Scientist: How does the starting design, an 87-residue minibinder, sit on its target, a STAS domain-containing protein from Streptomyces?

Target: MMTLHWELQGTALVVSMPAEVDIGNAAQIAGELREVCRTRLTDEQGRSVRLVVMDWSTARFLTTAGLTLIEDFHSRLEQLGLTAHLVTGRRLPRKVLHLVGLAGRLPLFDSVRQALSATETSAVTVTAPR

Starting design: MKFSDLSKEERAAIVLHIFEGDPLILIKLSAEEFENLLDNGSLESIIKFIREQEKSIDASSKEYKKAKKEVKEPLEEILDEFEEEED

Computed backbone of the complex, before any changes:
């Protein structure tokens, strides 16, 4: 019954949006995102997700409903202490995210591969592994 | 970049892009009303306007579903052309 697709890749969870996100399905998608947070980020099996990749690459439009979902899900991930990366490969959605100021808080990538390989280089490694 | 620094054409493409989820609202606007949003609105105020209008939309209605089907392909064509441009 879920419209979302998700996949674990190591300590990263990739959550993929459907091709259309609008006011007709936004409430269902919001509920599915809450369920993912409840069941796929917990440490019940001894594994902890550290990064969530929000994959918006299949959606052609970033509607106001979609923007609300991104803002709300990102806020929830921040409350849980998780890093979030957003994937959009389209110019106009990327412009919207920059114009509303969300791109300053939510790193944007052209692909899931790039979003998974990106690091927050603020981590300090005072002793290099040998 | 600021929304006000963009050309009117690019501002229109962005607003049409975010309206795509609410085609019934878009159909209800006259051309003059749409132009006033572009000329006098910030992107934040335009998004707020759309969100307020969404509260009165029944997304399960035949009217909404028909409007969405009718605007989807033409809007995709316009916005896909704009995706190829660098301004």
């Amino acid at each position: 019954m879920m419209t979302l697709h998700w996949e674990l890749q190591g300590t990263a969870l990739v959550v993929s949006m459907p091709a259309e996100v609008d006011i007709g399905n936004a409430a269902q998608i919001a509920g599915e995102l809450r369920e993912v947070c409840r069941t796929r980020l917990t440490d019940e099996q001894g594994r902890s997700v550290r990064l969530v990749v929000m994959d918006w690459s299949t959606a052609r439009f970033l509607t106001t409903a979609g923007l609300t979902l991104i803002e709300d899900f990102h806020s929830r991930l921040e409350q849980l202490g998780l890093t979030a990366h957003l994937v959009t490969g389209r110019r106009l959605p990327r412009k919207v995210l920059h114009l509303v100021g969300l791109a300053g808080r939510l790193p944007l990538f052209d692909s899931v591969r790039q979003a998974l390989s990106a690091t927050e280089t603020s981590a300090v490694t005072v002793t290099a592994p040998r | 970049m600021k929304f006000s620094d963009l050309s009117k054409e690019e501002r229109a493409a962005i607003v049409l892009h975010i309206f795509e989820g609410d085609p019934l609202i878009l159909i209800k606007l006259s051309a003059e009303e749409f132009e006033n949003l572009l000329d006098n609105g910030s992107l934040e105020s335009i998004i707020k306007f759309i969100r307020e209008q969404e509260k009165s939309i029944d997304a399960s209605s035949k009217e909404y579903k028909k409007a969405k089907k009718e605007v989807k392909e033409p809007l995709e064509e316009i916005l896909d052309e704009f995706e190829e441009e660098e301004d």

Colleague: Mainly through helices 1, 4 and 5. On helix 1, the binder's His17 nestles among the target's Phe61, Leu62, Leu92 and Pro93. Helix 4 lies against target Thr64, while binder Glu54, Ile57, Ala59 and Tyr64 surround target Ile23. Helix 5 brings lysines to the target's Glu20 and Asp22, and acidic residues to its Arg60, Arg90 and Arg91. Nothing here is measured in a lab: the structures are predicted, and each effect is judged from a computed interface score.

Scientist: Each mutant is compared with the baseline, the best design so far. What about K2V? The binder's Lys2, in a loop, only grazes target Leu99.

Colleague: It scores level with the baseline and is not kept. Val2 grazes the same leucine, and binder Leu6 now rests against it too. So marginal a contact probably makes few demands on the side chain.

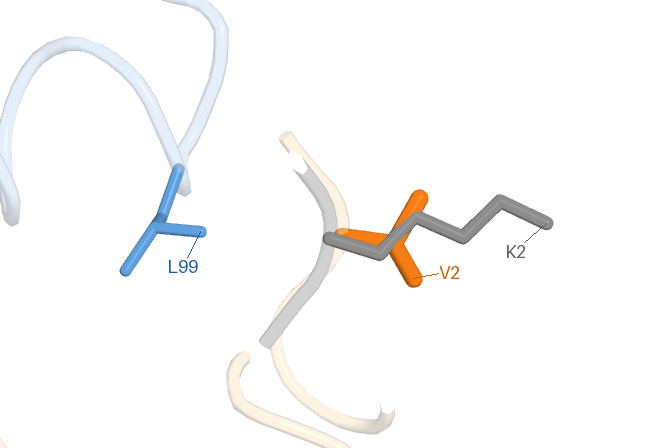
K2V beside target Leu99, with the old side chain in gray, the new one in orange and target residues in blue. Each close-up shows one of several predicted models, with close polar atoms joined by dashes; the text goes by what most predictions agree on, which may be fewer bonds.

Scientist: In helix 4, Arg51 hydrogen-bonds to target Thr68 and forms a salt bridge with target Glu71. How does R51K fare?

Colleague: Predicted binding is about the same, so arginine stays. Lys51 keeps the hydrogen bond and touches target Thr64, but lacks the salt bridge, which suggests that this bridge is dispensable.

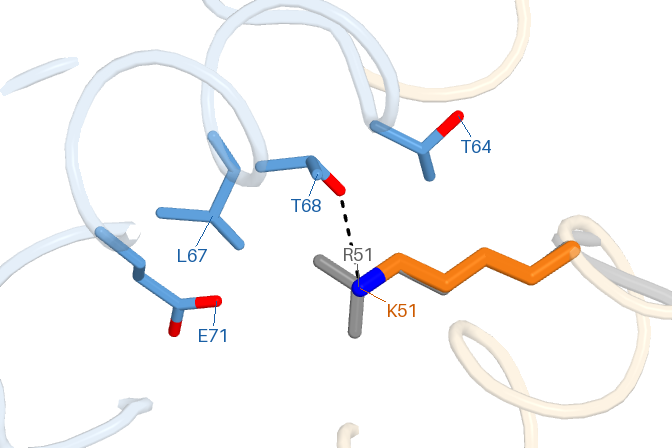
R51K with target Thr64, Leu67, Thr68 and Glu71.

Scientist: On the same helix, Ile47 lightly brushes the target's Thr64, Leu67 and Val100. What does I47Q do?

Colleague: The mutant scores far below the baseline. It cannot be placed on the target with confidence, so its contacts are unknown. A polar amide may be poorly tolerated in these largely nonpolar surroundings, or may disturb the binder's own packing.

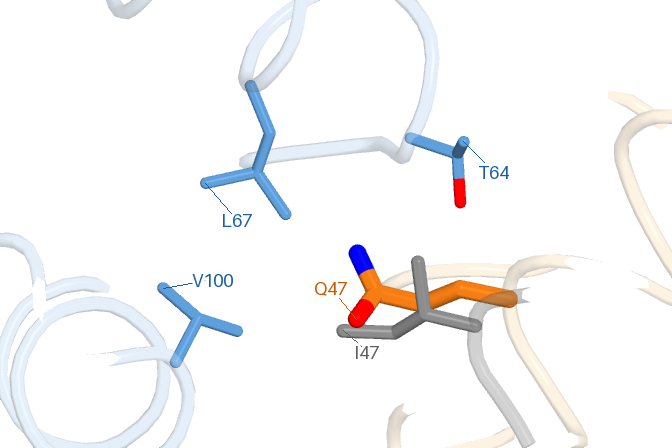
I47Q with target Thr64, Leu67 and Val100.

Scientist: The binder's Glu20, in helix 1, lies against target Phe61. What happens with E20K?

Colleague: It is predicted to bind more tightly and becomes the baseline. Lys20 still lies against Phe61. The target has its own Glu20 nearby, and binder Glu76 now sits close to that like charge. A lysine plausibly suits this acidic neighborhood, though it shows no salt bridge to the target.

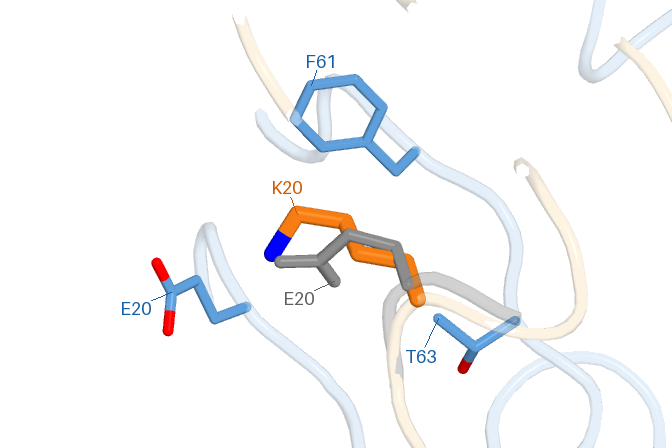
The binder's E20K with target Glu20, Phe61 and Thr63.

Scientist: Phe82, in helix 5, hydrogen-bonds through its backbone to target Arg91. And F82Y?

Colleague: That substitution is expected to hurt. Tyr82 retains the backbone bond, and binder Lys20 picks up target Thr63. These contacts don't explain why an added hydroxyl is unfavorable.

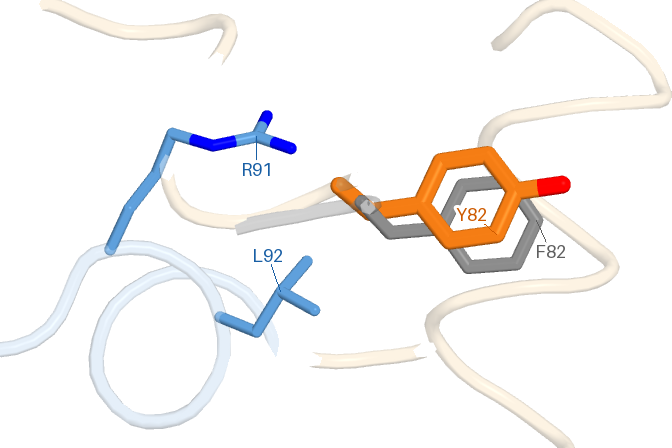
F82Y with target Arg91 and Leu92.

Scientist: Glu54, in helix 4, touches target Ile23 and hydrogen-bonds to target Thr64. How does E54L compare?

Colleague: By the score it is far inferior. Leu54 still touches Ile23, but its side chain cannot form hydrogen bonds. Despite the nonpolar neighbor, this spot seems to need glutamate's particular charge and shape.

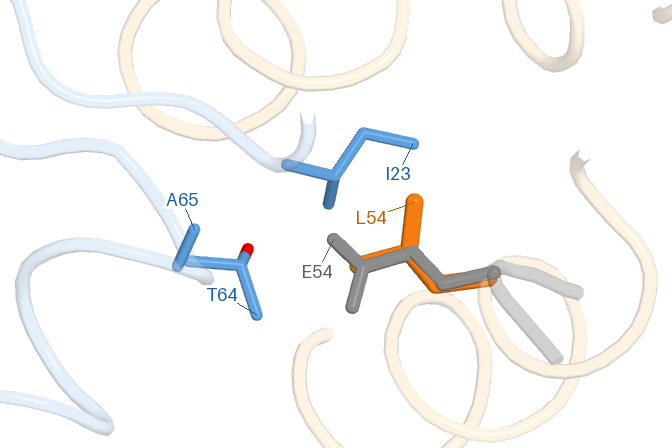
E54L with target Ile23, Thr64 and Ala65.

Scientist: What of E86N? Glu86, in the binder's tail, leans on target Arg91.

Colleague: The score hardly moves, and the baseline stands. Asn86 has no lasting contact with the target, so the original one probably contributes little.

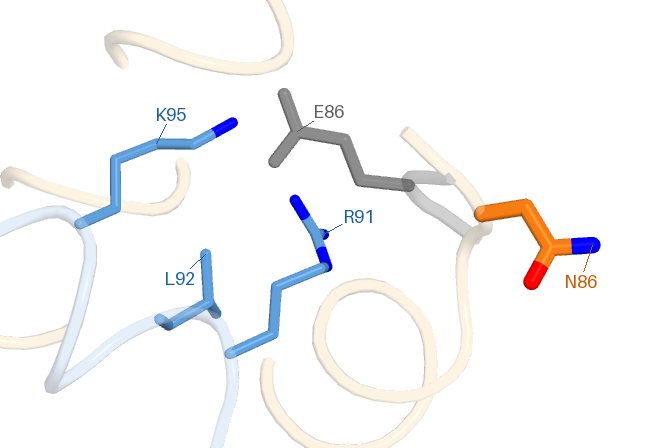
E86N with target Arg91, Leu92 and Lys95.

Scientist: Lys8, in helix 1, makes no consistent contact with the target. What does K8R give?

Colleague: Essentially a tie, so it is not carried forward. Arg8 also stays clear of the target, although binder Ile18 gains contact with target Val96. Exchanging positive residues away from the interface presumably changes little.

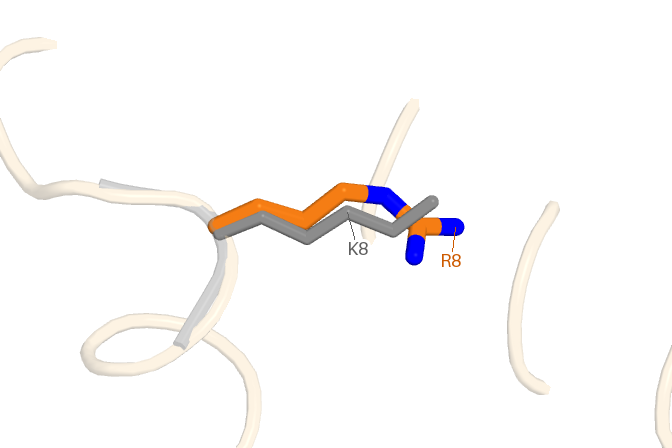
K8R, with no target residue near enough to draw.

Scientist: Ala59 sits in a binder loop against target Ile23. How about A59H?

Colleague: It is predicted to diminish binding. His59 reaches both Ile23 and Gly24 of the target, but the extra contact brings no net benefit. Perhaps the ring is too bulky or polar for a place that a methyl group fits.

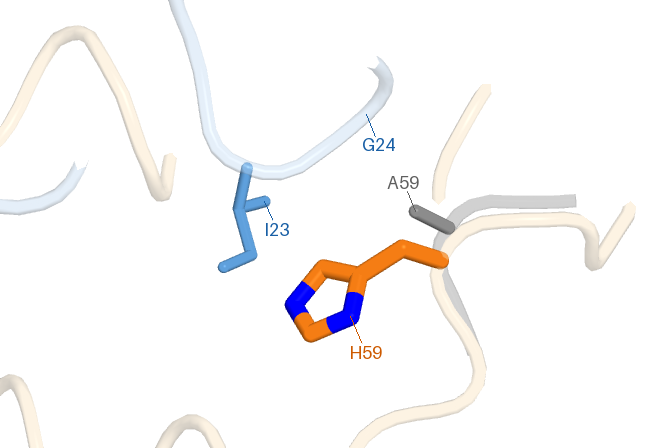
A59H with target Ile23 and Gly24.

Scientist: In the baseline, Glu10 of helix 1 lies along target Lys95 and forms a salt bridge with it. What follows from E10Q?

Colleague: The mutant scores below the baseline. Gln10 has no stable hold on the target. Since glutamine is nearly the same size but neutral, the missing charge is the likely cause.

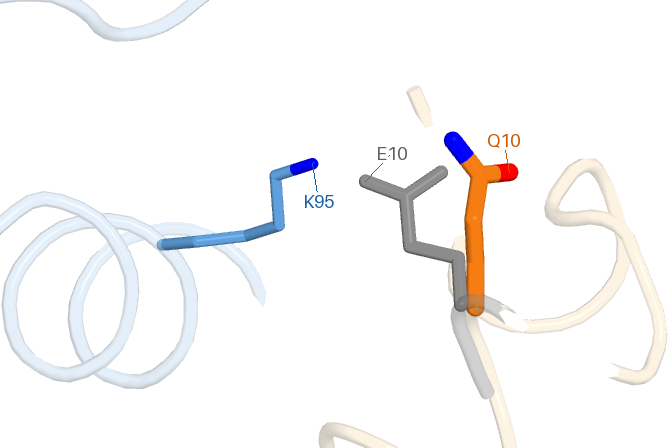
E10Q with target Lys95.

Scientist: Glu83, in helix 5, presses against the target's Arg90 and Arg91 and hydrogen-bonds to the backbone of its Arg91 and Leu92. What about E83R?

Colleague: Binding is predicted to be much weaker. Arg83 holds none of those contacts, and elsewhere binder Met1 now touches target Pro129. A carboxylate can accept hydrogen bonds from backbone NH groups; arginine cannot do that job, and the target's arginines probably repel it.

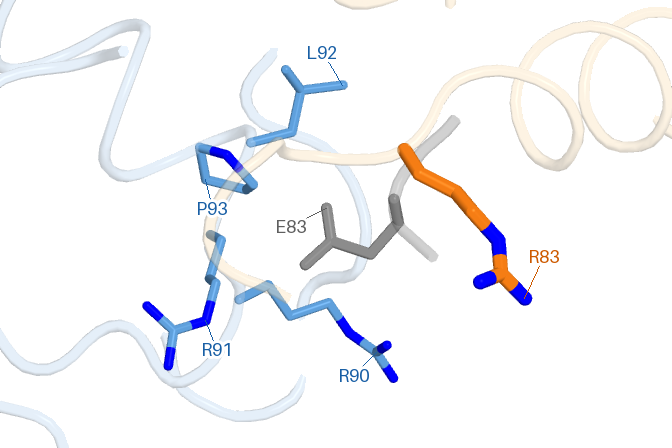
E83R with target Arg90, Arg91, Leu92 and Pro93.

Scientist: One turn earlier, Leu79 rests on target Phe61. How does L79F do?

Colleague: It is inferior by the score. Phe79 touches target Leu92 as well as Phe61, and binder Phe82 also reaches Leu92. The added contacts don't account for the drop, though the rigid ring may fit less comfortably than leucine.

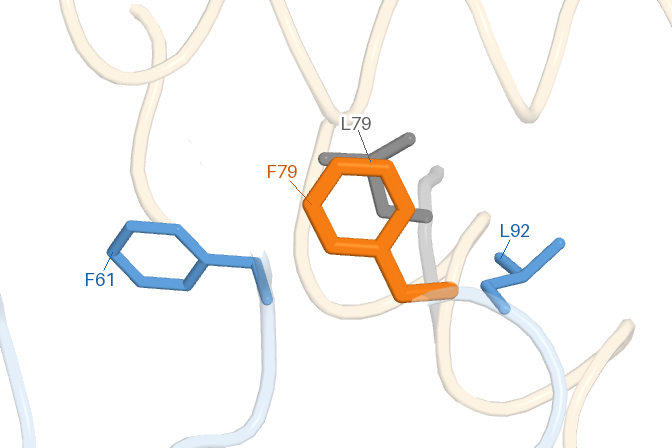
L79F with target Phe61 and Leu92.

Scientist: Back at binder Glu10, with its salt bridge to target Lys95, what does E10P do?

Colleague: This mutant is predicted to bind more weakly. Pro10 loses touch with the target, and binder Ile14 comes off Lys95, while binder Ile18 and Ile47 gain target Val96 and Thr64, respectively. As with glutamine, the lost charge probably matters, and proline may also distort helix 1.

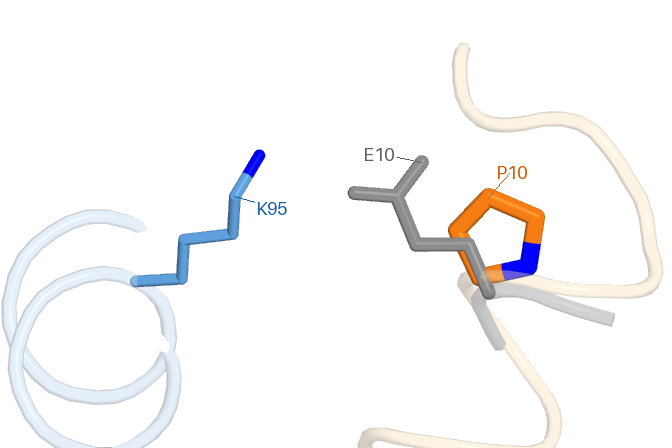
E10P with target Lys95.

Scientist: The binder's Lys20 lies against target Phe61. And K20W?

Colleague: It scores below the baseline, so lysine stays. Trp20 spreads over the target's Glu20, Phe61 and Thr63. With lysine ahead of both glutamate and tryptophan, positive charge appears to count for more here than contact area.

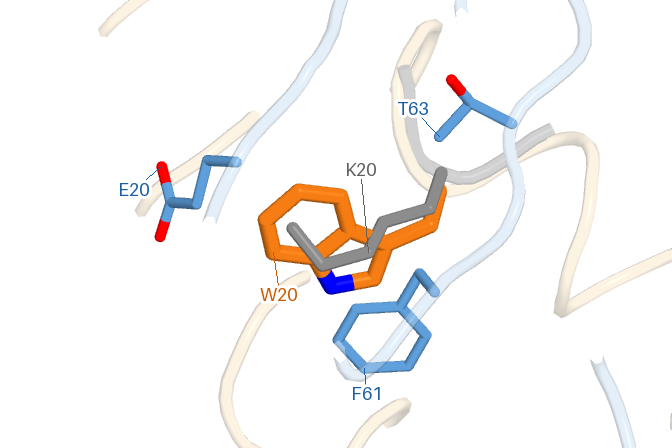
The binder's K20W with target Glu20, Phe61 and Thr63.

Scientist: The binder's Asp22, in a loop, hydrogen-bonds to target Thr64. What is expected of D22I?

Colleague: It is expected to hurt. Ile22 makes no persistent contact with the target. Its hydrocarbon side chain cannot replace aspartate as a polar partner, which may explain the loss.

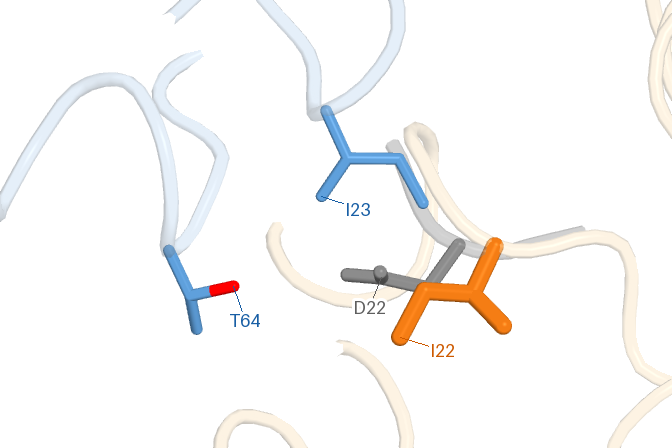
The binder's D22I with target Ile23 and Thr64.

Scientist: His17, in helix 1, touches the target's Phe61, Leu62, Leu92 and Pro93 and hydrogen-bonds to the Leu62 backbone. How does H17T fare?

Colleague: It scores about even, and histidine is retained. Thr17 keeps the hydrogen bond but gives up the packing. Other contacts shift: binder Leu6 and Ile14 meet target Leu99, binder Ile18 trades packing on target Thr64 for Val96, and binder Leu43 leaves target Val100. The hydrogen bond may be what matters, or the new contacts may compensate.

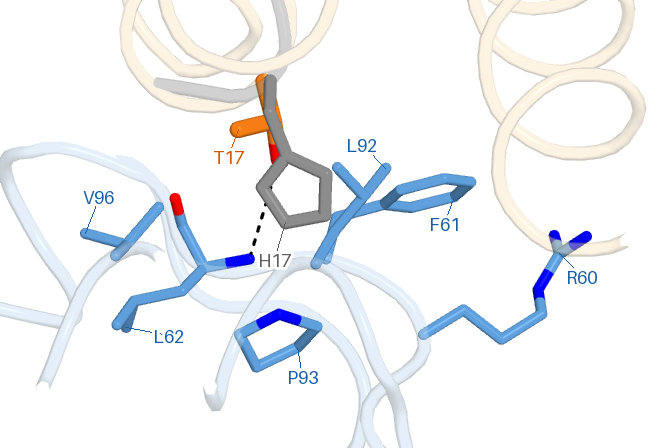
H17T with target Arg60, Phe61, Leu62, Leu92, Pro93 and Val96.

Scientist: Its neighbor Ile18 rests against target Thr64, and their backbones share a hydrogen bond. What about I18V?

Colleague: The substitution is predicted to boost binding and joins E20K in the baseline. Val18 loses the packing but keeps that bond, and its backbone makes a further hydrogen bond to Thr64. Elsewhere, binder Ile14 meets target Leu99, and binder Asp87 forms a salt bridge with target Arg91. The shorter side chain may let the backbone settle closer.

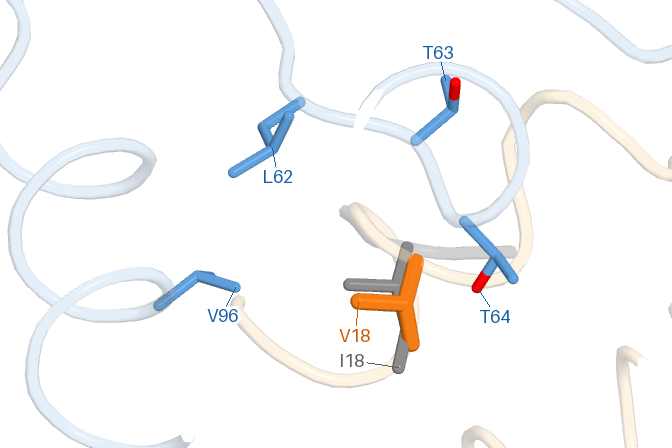
I18V with target Leu62, Thr63, Thr64 and Val96.

Scientist: In this baseline, binder Glu54 simply touches target Ile23. What does E54R do?

Colleague: It scores far below the baseline. Arg54 touches the target's Ile23 and Thr64 and hydrogen-bonds to the latter, as binder Asp22 now does, but binder Val18 loses its backbone bonds to Thr64. The long, positive side chain may unsettle that region. Taken with the leucine mutant, this points to glutamate's charge or shape, beyond merely having a hydrogen bond.

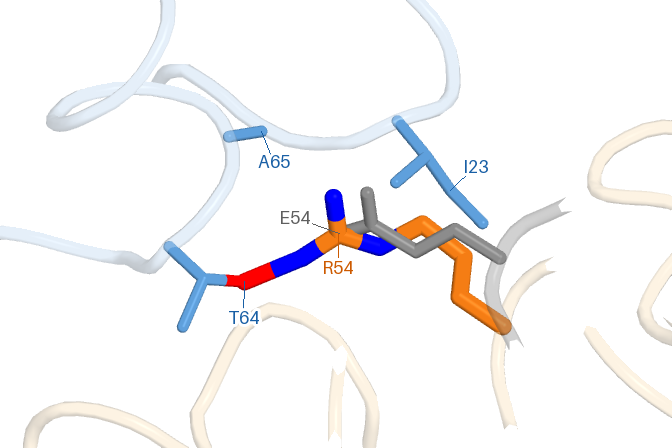
E54R with target Ile23, Thr64 and Ala65.

Scientist: And F82Y with Val18 in place? Binder Phe82 still has its backbone bond to target Arg91.

Colleague: Again the mutant is predicted to bind more weakly. Tyr82 preserves the bond, so the cause remains unclear, but the preference for phenylalanine holds in both backgrounds.

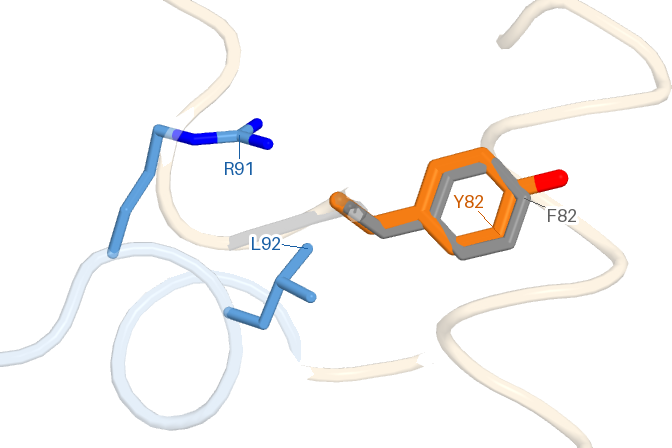
F82Y with target Arg91 and Leu92.

Scientist: Which design is best overall?

Colleague: The one carrying E20K and I18V. It scores far above the starting design, and its interface is predicted with confidence.

Final design: MKFSDLSKEERAAIVLHVFKGDPLILIKLSAEEFENLLDNGSLESIIKFIREQEKSIDASSKEYKKAKKEVKEPLEEILDEFEEEED

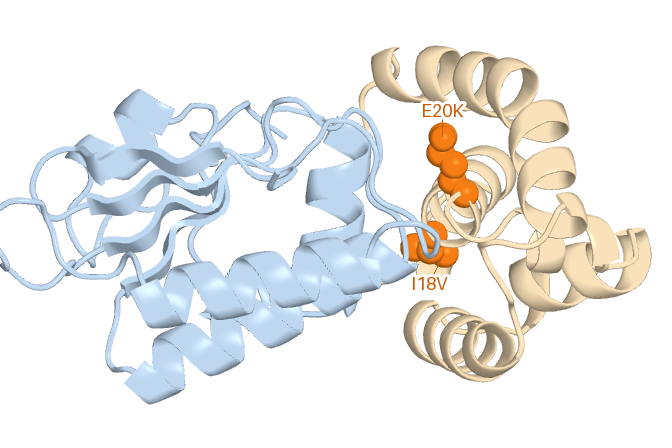
The whole final complex, with the target in pale blue, the binder in pale orange and the side chains changed by E20K and I18V as orange spheres.

Scientist: So what does this target want from a binder?

Colleague: The predictions favor acidic residues facing its basic patch: binder Glu83 at the backbone of target Arg91 and Leu92, and binder Glu10 at target Lys95. Around the target's Ile23 and Thr64, they favor the binder's Glu54 and Asp22, a nonpolar Ile47, a small Ala59, and a compact Val18 whose backbone bonds to Thr64. Beside target Phe61, they prefer a positive Lys20 and an aliphatic Leu79 on the binder, with Phe82 further along helix 5. Binder positions 2, 8, 17, 51 and 86 tolerate the substitutions tried.

The largest predicted penalties come from arginine at binder position 83, leucine or arginine at 54, and glutamine at 47, even though Ile47 scarcely meets the target. The predictions also argue against bulky rings at binder positions 20, 59 and 79, where each touches more of the target yet scores lower.